User: I have two sequences, a target and an antibody Fv made of a heavy chain (HC) and a light chain (LC). The target is a DUF2634 domain-containing protein from Leptospira.
Target: MRGLLIRNNDTVRENGRLVVIDGIDYYKQRILIAIKTNFQENVYARNVGINWVQIFSEKVSQDRILSELRKVILKDSETVAVTSLEIVEFNRDNRKLSVKFKLISIYGNLTLIEDL
Starting design, HC then LC: VH: EVQLQESGAELMKPGASVKISCKATGYNITDDEMEWIKQRPGHSLEWIGEIDPYYGEIYYNEKVKGKVTFTADASSNTAYMQLSSLTSEDSAVYYCARWGSVLDYWGQGTTLTVSS VL: DIELTQSPATLSVTPGDSVSLSCRASQSYSDNLHWYQQKSHESPRLLIKYDNELASGIPSRFSGSGSGTDFTLSINSVETEDFGVYFCQQQIKFITTFGGGTKLDIK

Predicted complex (target, then binder):
Amino acid sequence: MRGLLIRNNDTVRENGRLVVIDGIDYYKQRILIAIKTNFQENVYARNVGINWVQIFSEKVSQDRILSELRKVILKDSETVAVTSLEIVEFNRDNRKLSVKFKLISIYGNLTLIEDL
Amino acid sequence: EVQLQESGAELMKPGASVKISCKATGYNITDDEMEWIKQRPGHSLEWIGEIDPYYGEIYYNEKVKGKVTFTADASSNTAYMQLSSLTSEDSAVYYCARWGSVLDYWGQGTTLTVSS
Amino acid sequence: DIELTQSPATLSVTPGDSVSLSCRASQSYSDNLHWYQQKSHESPRLLIKYDNELASGIPSRFSGSGSGTDFTLSINSVETEDFGVYFCQQQIKFITTFGGGTKLDIK
């Protein structure tokens, strides 16, 4: 699958032309955008799931956070499996959430560590 | 300690319906998905489907189309599987199992016998 | 389309023998195959996760190996408590698939 390179919530240009990415690079971008999106762009998603702003408040377990991340990743058509999800840092005072995840895509296996 | 306690053995007539329960202790069922697995005598394990008790989101094996209904009750910490229009093909042991990236905790199994 | 084929269907051995059980996946993936043991009249229990990682509390005589489509569960020096049925399992998307099982019998 192919799409436009996004940086700082904007499309990127080189020599006056939009930068297109594909394969594993576009897949990675889609997954990261999907994880960081707090469902506000889809009315049905707003009525289902966890608002990512609220995960730092009380009453959301770490196991529930991991289940949400797994589902977001698995819903991408190019994801085959999520083989590992692990919270490496969760700090409500700093609003820090870092996750290590291993996944299988149609382009190959990936290990990612991301600050959300 | 996580434990999954299933309801007791059932003896049913063809055409009836039955509801099997899976009560969890040691964790909240809304934190993880629950899997249901069938095993007929002398046969392998057969995946029936999965429920996410937080949303009631369900994935069924296509082979059980119209046969099975999953529900869950967070207040009793219990997942349920209902089988309808019973036939002798439904005579089996039924397991619930917790999905935590792998099937890490299993119920003891519920034996269902459908006799004419 | 997702299939796991286990062989042999039955394997008869004497305690102390070393054995290998095969699981063939219809699609080539790594870190996605798990092994379970089911003793007579018991629920399955997890043995090996992610191709080769021993589950908690499982003796070191068990090991998993393989990659791509071909996976092996090895038991080094079978003990009497090891007799039972062994299943491989894989999840792709939201679909869980089990192999047909290998029965490990006493000779």
What does the site look like, and how is each edit judged?

Advisor: Residues are numbered sequentially along each chain shown. The site combines a helix, including target Arg64, Ser67, Glu68, Arg70 and Lys71, with a strand running from target Val80 to Leu85. HC lies mostly over the helix: HC Glu33, Asp52 and Glu57 pair with its basic residues, and HC Tyr54 packs on target Arg64. LC covers the strand, where LC Lys93 hydrogen-bonds to backbone around target Val80. The structures are computed too, and each verdict sums up how a prediction model sees the interface; nothing here is a laboratory measurement.

User: The first step makes two edits: HC Glu33 to Gln and LC Tyr50 to Ile. HC Glu33 faces target Ser67, Arg70 and Lys71, while LC Tyr50 lies on target Thr83. What happens?

Advisor: The pair is predicted to strengthen binding, so both edits carry forward. HC Glu33 has salt bridges to target Arg70 and Lys71 and a hydrogen bond to Ser67; Gln33 keeps only a hydrogen bond to Arg70. LC Ile50 merely grazes target Thr83 and Ser84, losing Tyr50's hydrogen bond to the Thr83 backbone. A new salt bridge from HC Glu50 to target Arg70 may compensate for the lost charge, but the contacts don't fully explain the gain.

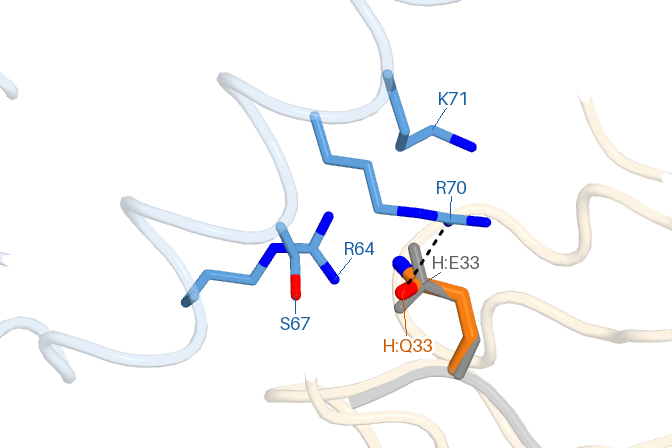
HC Glu33 to Gln beside target Arg64, Ser67, Arg70 and Lys71, with the old side chain in gray, the new one in orange and target residues in blue. These views use one predicted model apiece and draw its polar contacts as dashes; some don't hold up in repeat predictions, and the text doesn't count them.

User: Next, from that design: HC Glu50 to Ser, HC Tyr54 to Arg and LC Phe94 to Tyr. Does a basic residue suit the spot over target Arg64?

Advisor: This step is predicted to weaken binding, and the best design so far stands. HC Arg54 still packs on target Arg64, but now sets positive charge against positive charge. HC Ser50 loses the salt bridge to target Arg70, and HC Asp52 loses its own to Arg64. LC Tyr94 keeps Phe94's packing on target Leu74. Charge is the likely problem on the HC side, though the three edits aren't separated.

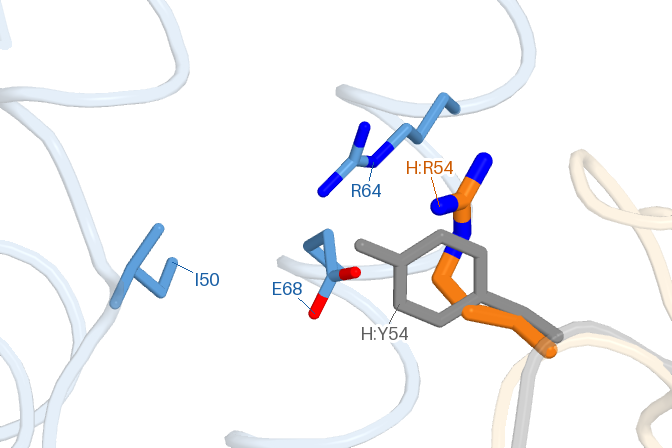
HC Tyr54 to Arg, with target Ile50, Arg64 and Glu68.

User: What about acids instead, with HC Tyr54 to Asp and HC Tyr55 to Glu?

Advisor: By the score, this version is inferior to the best design so far, and neither edit is kept. HC Asp54 gains a salt bridge with target Arg64, and HC Glu55 gains one with Lys71. Yet both acids also sit close to target Glu68, where Tyr55 had made a hydrogen bond. Repulsion from Glu68 plausibly outweighs the new pairings.

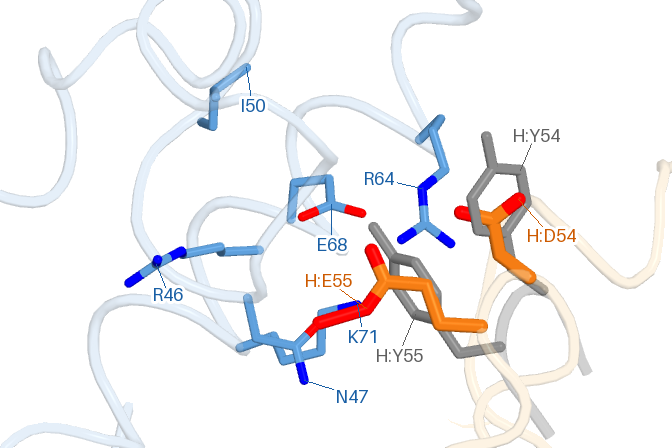
HC Tyr54 to Asp and HC Tyr55 to Glu, near target residues including Arg64, Glu68 and Lys71.

User: Now HC Gln33 to Thr with HC Asp52 to Trp. Gln33 hydrogen-bonds to target Arg70, and Asp52 forms salt bridges with Arg64 and Lys71. Can they be swapped?

Advisor: Together they are predicted to diminish binding severely, so both are dropped. The model no longer places the binder convincingly on the site, which leaves no reliable new contacts to compare. Thr is shorter than Gln, and Trp lacks Asp's negative charge, so the hold on the basic helix may suffer. Which edit matters more remains unknown.

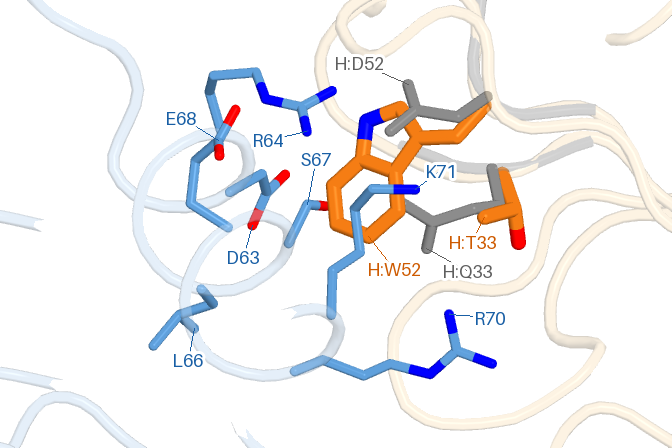
HC Gln33 to Thr and HC Asp52 to Trp, laid onto the earlier design's pose, with target residues including Arg64, Arg70 and Lys71.

User: The following step pairs HC Asp31 to Glu with LC Ser30 to Pro. How does the model take them?

Advisor: Badly: binding is predicted to be far weaker, and the best design so far is unchanged. HC Asp31 hydrogen-bonds to target Ser61; the longer Glu31 only packs there and comes near the like charge of Asp63, although its backbone hydrogen bond to Ser67 survives. LC Pro30 loses Ser30's hydrogen bonds to target Asn109, through both side chain and backbone. Elsewhere, the salt bridge from HC Glu50 to target Arg70 disappears. Added repulsion and lost polar contacts fit the drop, but their shares can't be told apart.

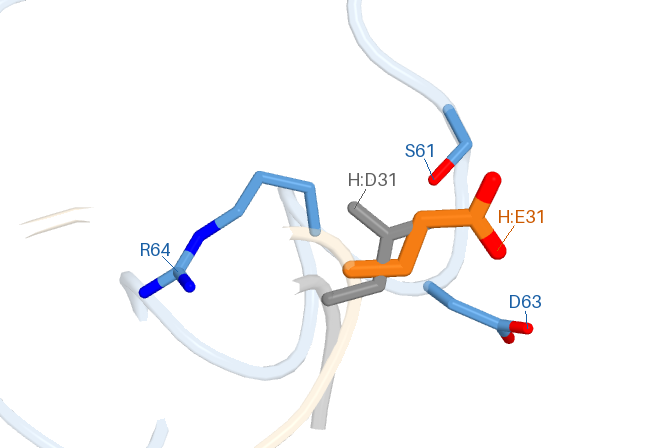
HC Asp31 to Glu, with target Ser61, Asp63 and Arg64.

User: On the light chain, consider LC Ile50 to Val plus LC Lys93 to Ser. What does Lys93 do before the edit?

Advisor: This step is far inferior by the score and isn't adopted. LC Lys93's side chain hydrogen-bonds to the backbone of target Leu74, Asp76 and Thr79, while its own backbone bonds to that of Val80. With the edits, the model finds no trustworthy placement. Ser is probably too short to replace Lys's reach. LC Ile50 touches the target only lightly beforehand, but the edits are untested apart.

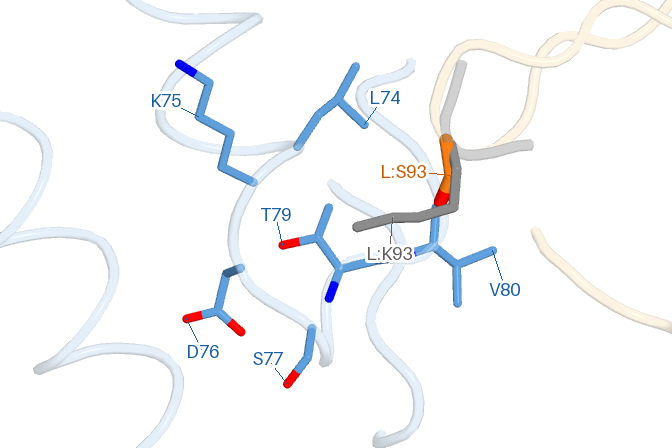
LC Lys93 to Ser, laid onto the earlier design's pose, with target residues including Leu74, Asp76, Thr79 and Val80.

User: LC Phe94 to Tyr returns, this time with HC Ser101 to Asn. Ser101 only brushes target Thr83. Does the new company matter?

Advisor: The combination is predicted to boost binding, and both edits join the best design so far. HC Asn101 packs on target Ser84 and its side chain hydrogen-bonds to the backbone of Leu85. LC Tyr94 packs on target Arg70 as well as Leu74. Asn's larger polar side chain plausibly helps at the strand, but credit stays shared. LC Lys93 loses its packing on target Val80 without spoiling the result.

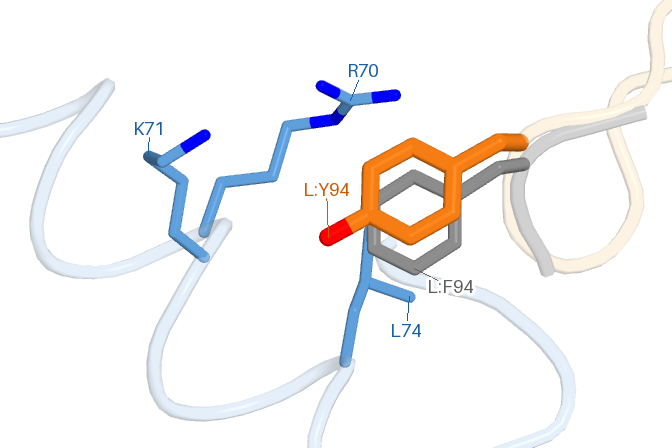
LC Phe94 to Tyr, with target Arg70, Lys71 and Leu74.

User: From there, three HC edits: Asp52 to Pro, Tyr54 to Ile and Glu57 to Val. Could less polar side chains serve over the helix?

Advisor: Not in this set, which is predicted to diminish binding by a wide margin; all three are discarded. HC Pro52 and Val57 make no steady contact, ending the salt bridges from Asp52 to target Arg64 and Lys71 and from Glu57 to Lys71. HC Ile54 only skims target Arg64, where Tyr54 packs. HC Gln33 also loses its hydrogen bonds to target Ser67 and Arg70. Losing two negative charges beside a basic helix is a likely contributor.

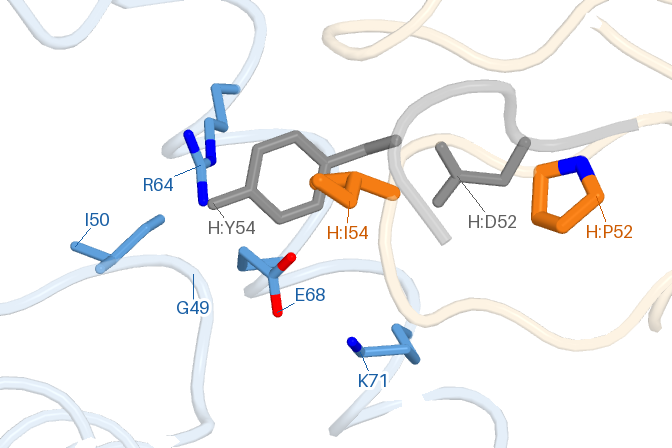
HC Asp52 to Pro and HC Tyr54 to Ile, around target residues including Ile50, Arg64 and Lys71.

User: Next come HC Asp32 to Asn, HC Gly100 to Ser and LC Thr96 to Ala. Only Asp32 touches the target, packing near Asp63. What changes?

Advisor: The score rates this version superior, and all three edits are carried forward. HC Asn32 touches target Asp63 and Ser67 only lightly, but removes a negative charge from beside Asp63; that relief may help. HC Ser100 and LC Ala96 make no steady contact, so their part is unclear. HC Asp31 gains a backbone-to-backbone hydrogen bond with target Arg64, and HC Gln33 packs on Ser67, while HC Asp52 loses its salt bridge to Lys71.

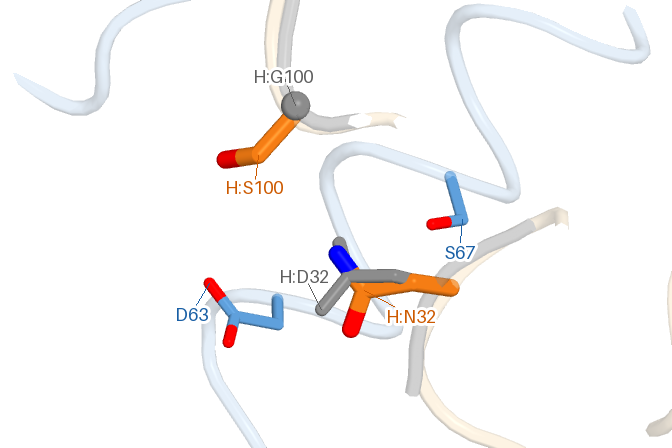
HC Asp32 to Asn and HC Gly100 to Ser, near target Asp63 and Ser67.

User: Does restoring the acid work now? The step is HC Gln33 to Glu, with HC Asn28 to Thr and HC Trp99 to Leu.

Advisor: Predicted binding stays about level, so the best design so far is retained without these edits. HC Glu33 forms a salt bridge with target Arg70 and hydrogen-bonds to Ser67, where Gln33 had hydrogen bonds to both. HC Leu99 still packs on target Arg70, as Trp99 does, and residue 28 makes no steady contact either way. The preserved contacts with Arg70 fit the flat result.

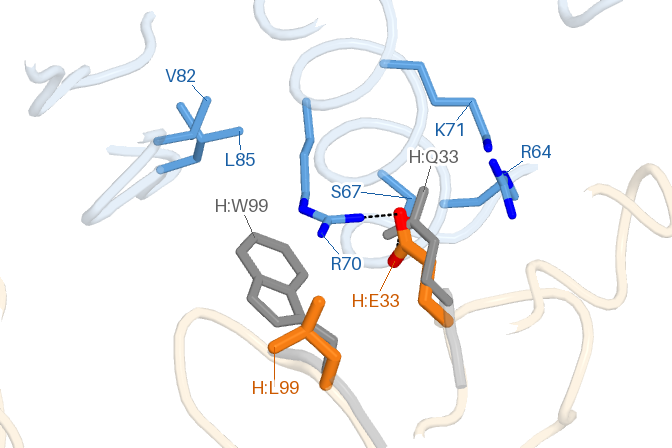
HC Gln33 to Glu and HC Trp99 to Leu, with target residues including Ser67, Arg70 and Lys71.

User: Then HC Tyr54 to Phe and LC Tyr29 to Arg: one loses a hydroxyl, the other an aromatic ring. Do they matter?

Advisor: Hardly, by this prediction: the score is about the same, and neither edit is taken up. HC Phe54 packs on target Ile50 and Arg64 just as Tyr54 does, which suggests that the aromatic ring matters more there than the hydroxyl. LC Arg29 gives up packing on target Val80 and merely grazes Ile104; the contacts don't show why that costs so little.

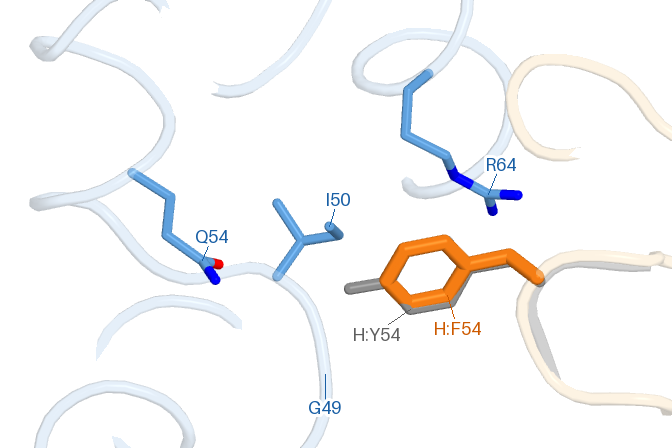
HC Tyr54 to Phe, with target Gly49, Ile50, Gln54 and Arg64.

User: How about shrinking HC Trp99 to Ser while enlarging LC Ile92 to Trp?

Advisor: That exchange is predicted to weaken binding, leaving the best design so far in place. HC Ser99 makes no steady contact where Trp99 packed on target Arg70. LC Trp92 still packs on target Val80, as Ile92 did. HC Gln33 loses its contacts with target Ser67. The small Ser probably can't cover Arg70, but the larger LC side chain isn't cleared of blame.

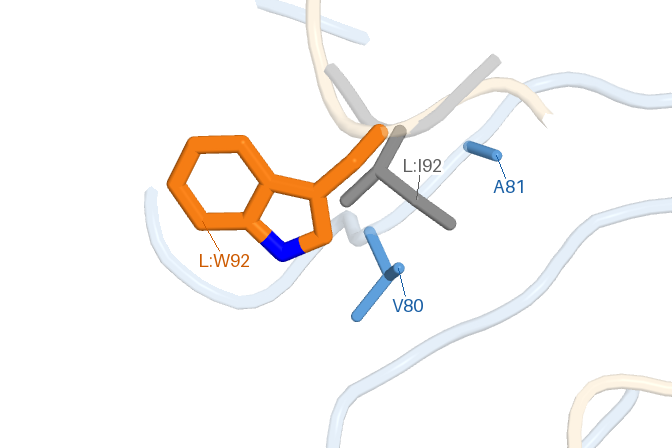
LC Ile92 to Trp, beside target Val80 and Ala81.

User: Position 52 comes up again, with HC Asp52 to Tyr and LC Asn32 to Leu. Is the acid essential?

Advisor: Apparently not in this pairing: predicted binding is essentially unchanged, and the existing residues stay. HC Tyr52 trades the salt bridge with target Arg64 for hydrogen bonds to Arg64 and Glu68, and packs on Ser67, Glu68 and Lys71. LC Leu32 packs on target Ala81 and Ile104, where Asn32 packs on Thr83 and Ile104. Tyr's polar hydroxyl and broad ring may offset the missing charge.

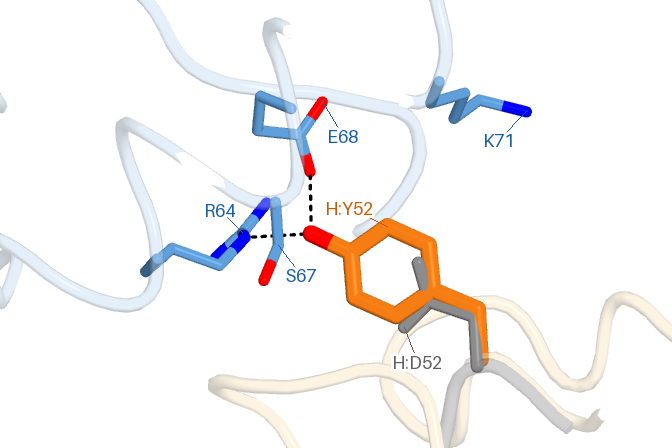
HC Asp52 to Tyr, with target Arg64, Ser67, Glu68 and Lys71.

User: Now HC Asp31 to Gly, HC Tyr54 to Asp and LC Ser30 to Gly. What remains when those side chains are cut back or charged?

Advisor: The result is inferior by the score, and the best design so far keeps its residues. HC Gly31 retains the backbone hydrogen bonds to target Arg64 and Ser67 but loses the side-chain bond to Ser61. HC Asp54 again pairs with target Arg64 while sitting near the like charge of Glu68. LC Gly30 loses the backbone hydrogen bond to target Asn109. Repulsion at Glu68 may contribute, alongside the lost contacts.

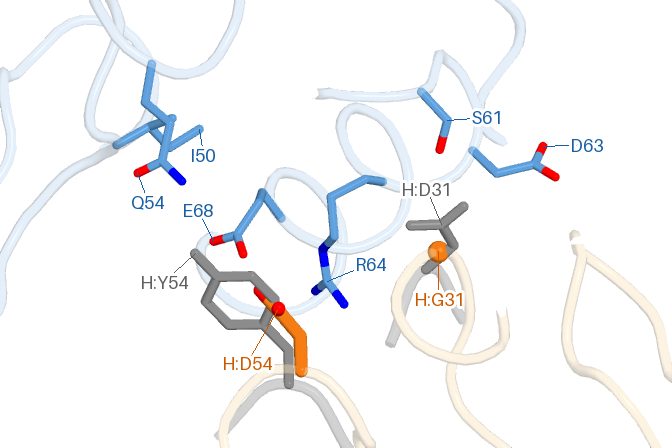
HC Asp31 to Gly and HC Tyr54 to Asp, with target residues including Ser61, Arg64 and Glu68.

User: And three LC edits: Asn32 to Gly, Ile50 to Thr and Gln91 to Ala?

Advisor: These are predicted to weaken binding and aren't carried forward. LC Gly32 loses Asn32's packing on target Thr83 and Ile104. LC Thr50 and Ala91 make only light contacts, much like the residues they replace. Less side-chain cover over the strand is a reasonable explanation, with Gly32 showing the clearest loss, but the edits aren't isolated.

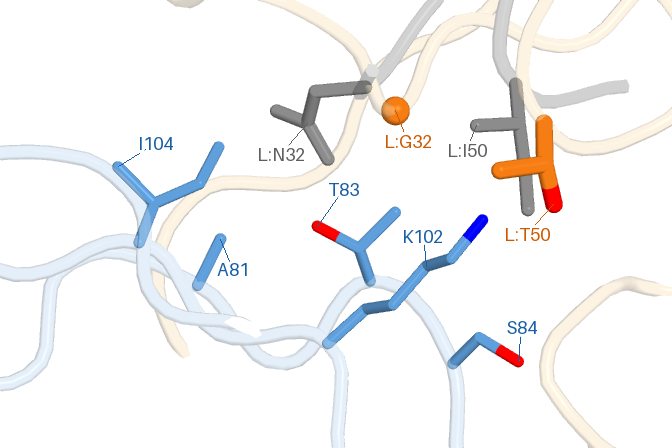
LC Asn32 to Gly and LC Ile50 to Thr, near target residues including Thr83, Lys102 and Ile104.

User: That is the last step. Which design comes out on top?

Advisor: The one reached with HC Asp32 to Asn, HC Gly100 to Ser and LC Thr96 to Ala. It also carries HC Glu33 to Gln, HC Ser101 to Asn, LC Tyr50 to Ile and LC Phe94 to Tyr. It is predicted to bind far better than the start.
Final design, HC then LC: VH: EVQLQESGAELMKPGASVKISCKATGYNITDNQMEWIKQRPGHSLEWIGEIDPYYGEIYYNEKVKGKVTFTADASSNTAYMQLSSLTSEDSAVYYCARWSNVLDYWGQGTTLTVSS VL: DIELTQSPATLSVTPGDSVSLSCRASQSYSDNLHWYQQKSHESPRLLIKIDNELASGIPSRFSGSGSGTDFTLSINSVETEDFGVYFCQQQIKYIATFGGGTKLDIK

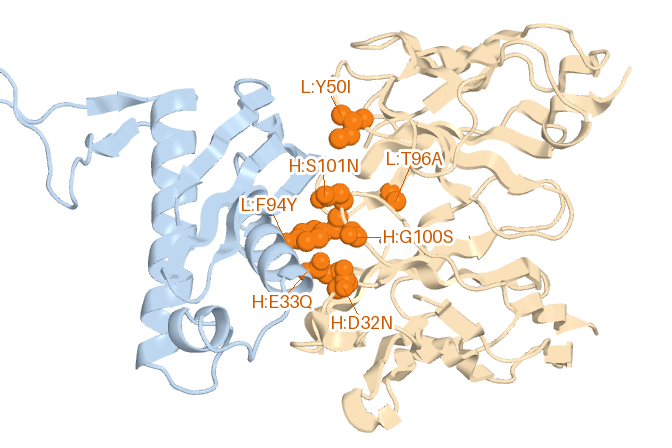
The whole final complex, with the target in pale blue, the binder in pale orange and the side chains that differ from the start as orange spheres.

User: So what does this target want from a binder?

Advisor: Over the helix, the predictions favor an aromatic ring at HC 54: Tyr and Phe score alike, while Arg, Asp and Ile appear only in weakened sets. At HC 33, Gln or Glu can engage target Arg70; Thr appears in a failed pair. HC 52 accepts Asp or Tyr, whereas Trp and Pro occur in sets that fall sharply. HC 99 favors a side chain that covers Arg70, such as Trp or Leu, over Ser.

Along the strand, the predictions favor keeping LC Lys93 for its reach to backbone, and HC Asn101 belongs to an improving pair. LC 32 seems to need a side chain that packs, Asn or Leu rather than Gly. LC Ser30 looks worth keeping, since Pro and Gly both come with losses near target Asn109.

What to avoid is mostly misplaced charge: extra acid near target Asp63 or Glu68, and a basic residue against Arg64. Most of these lessons come from edits made together, so they are leanings of the model, each worth testing alone.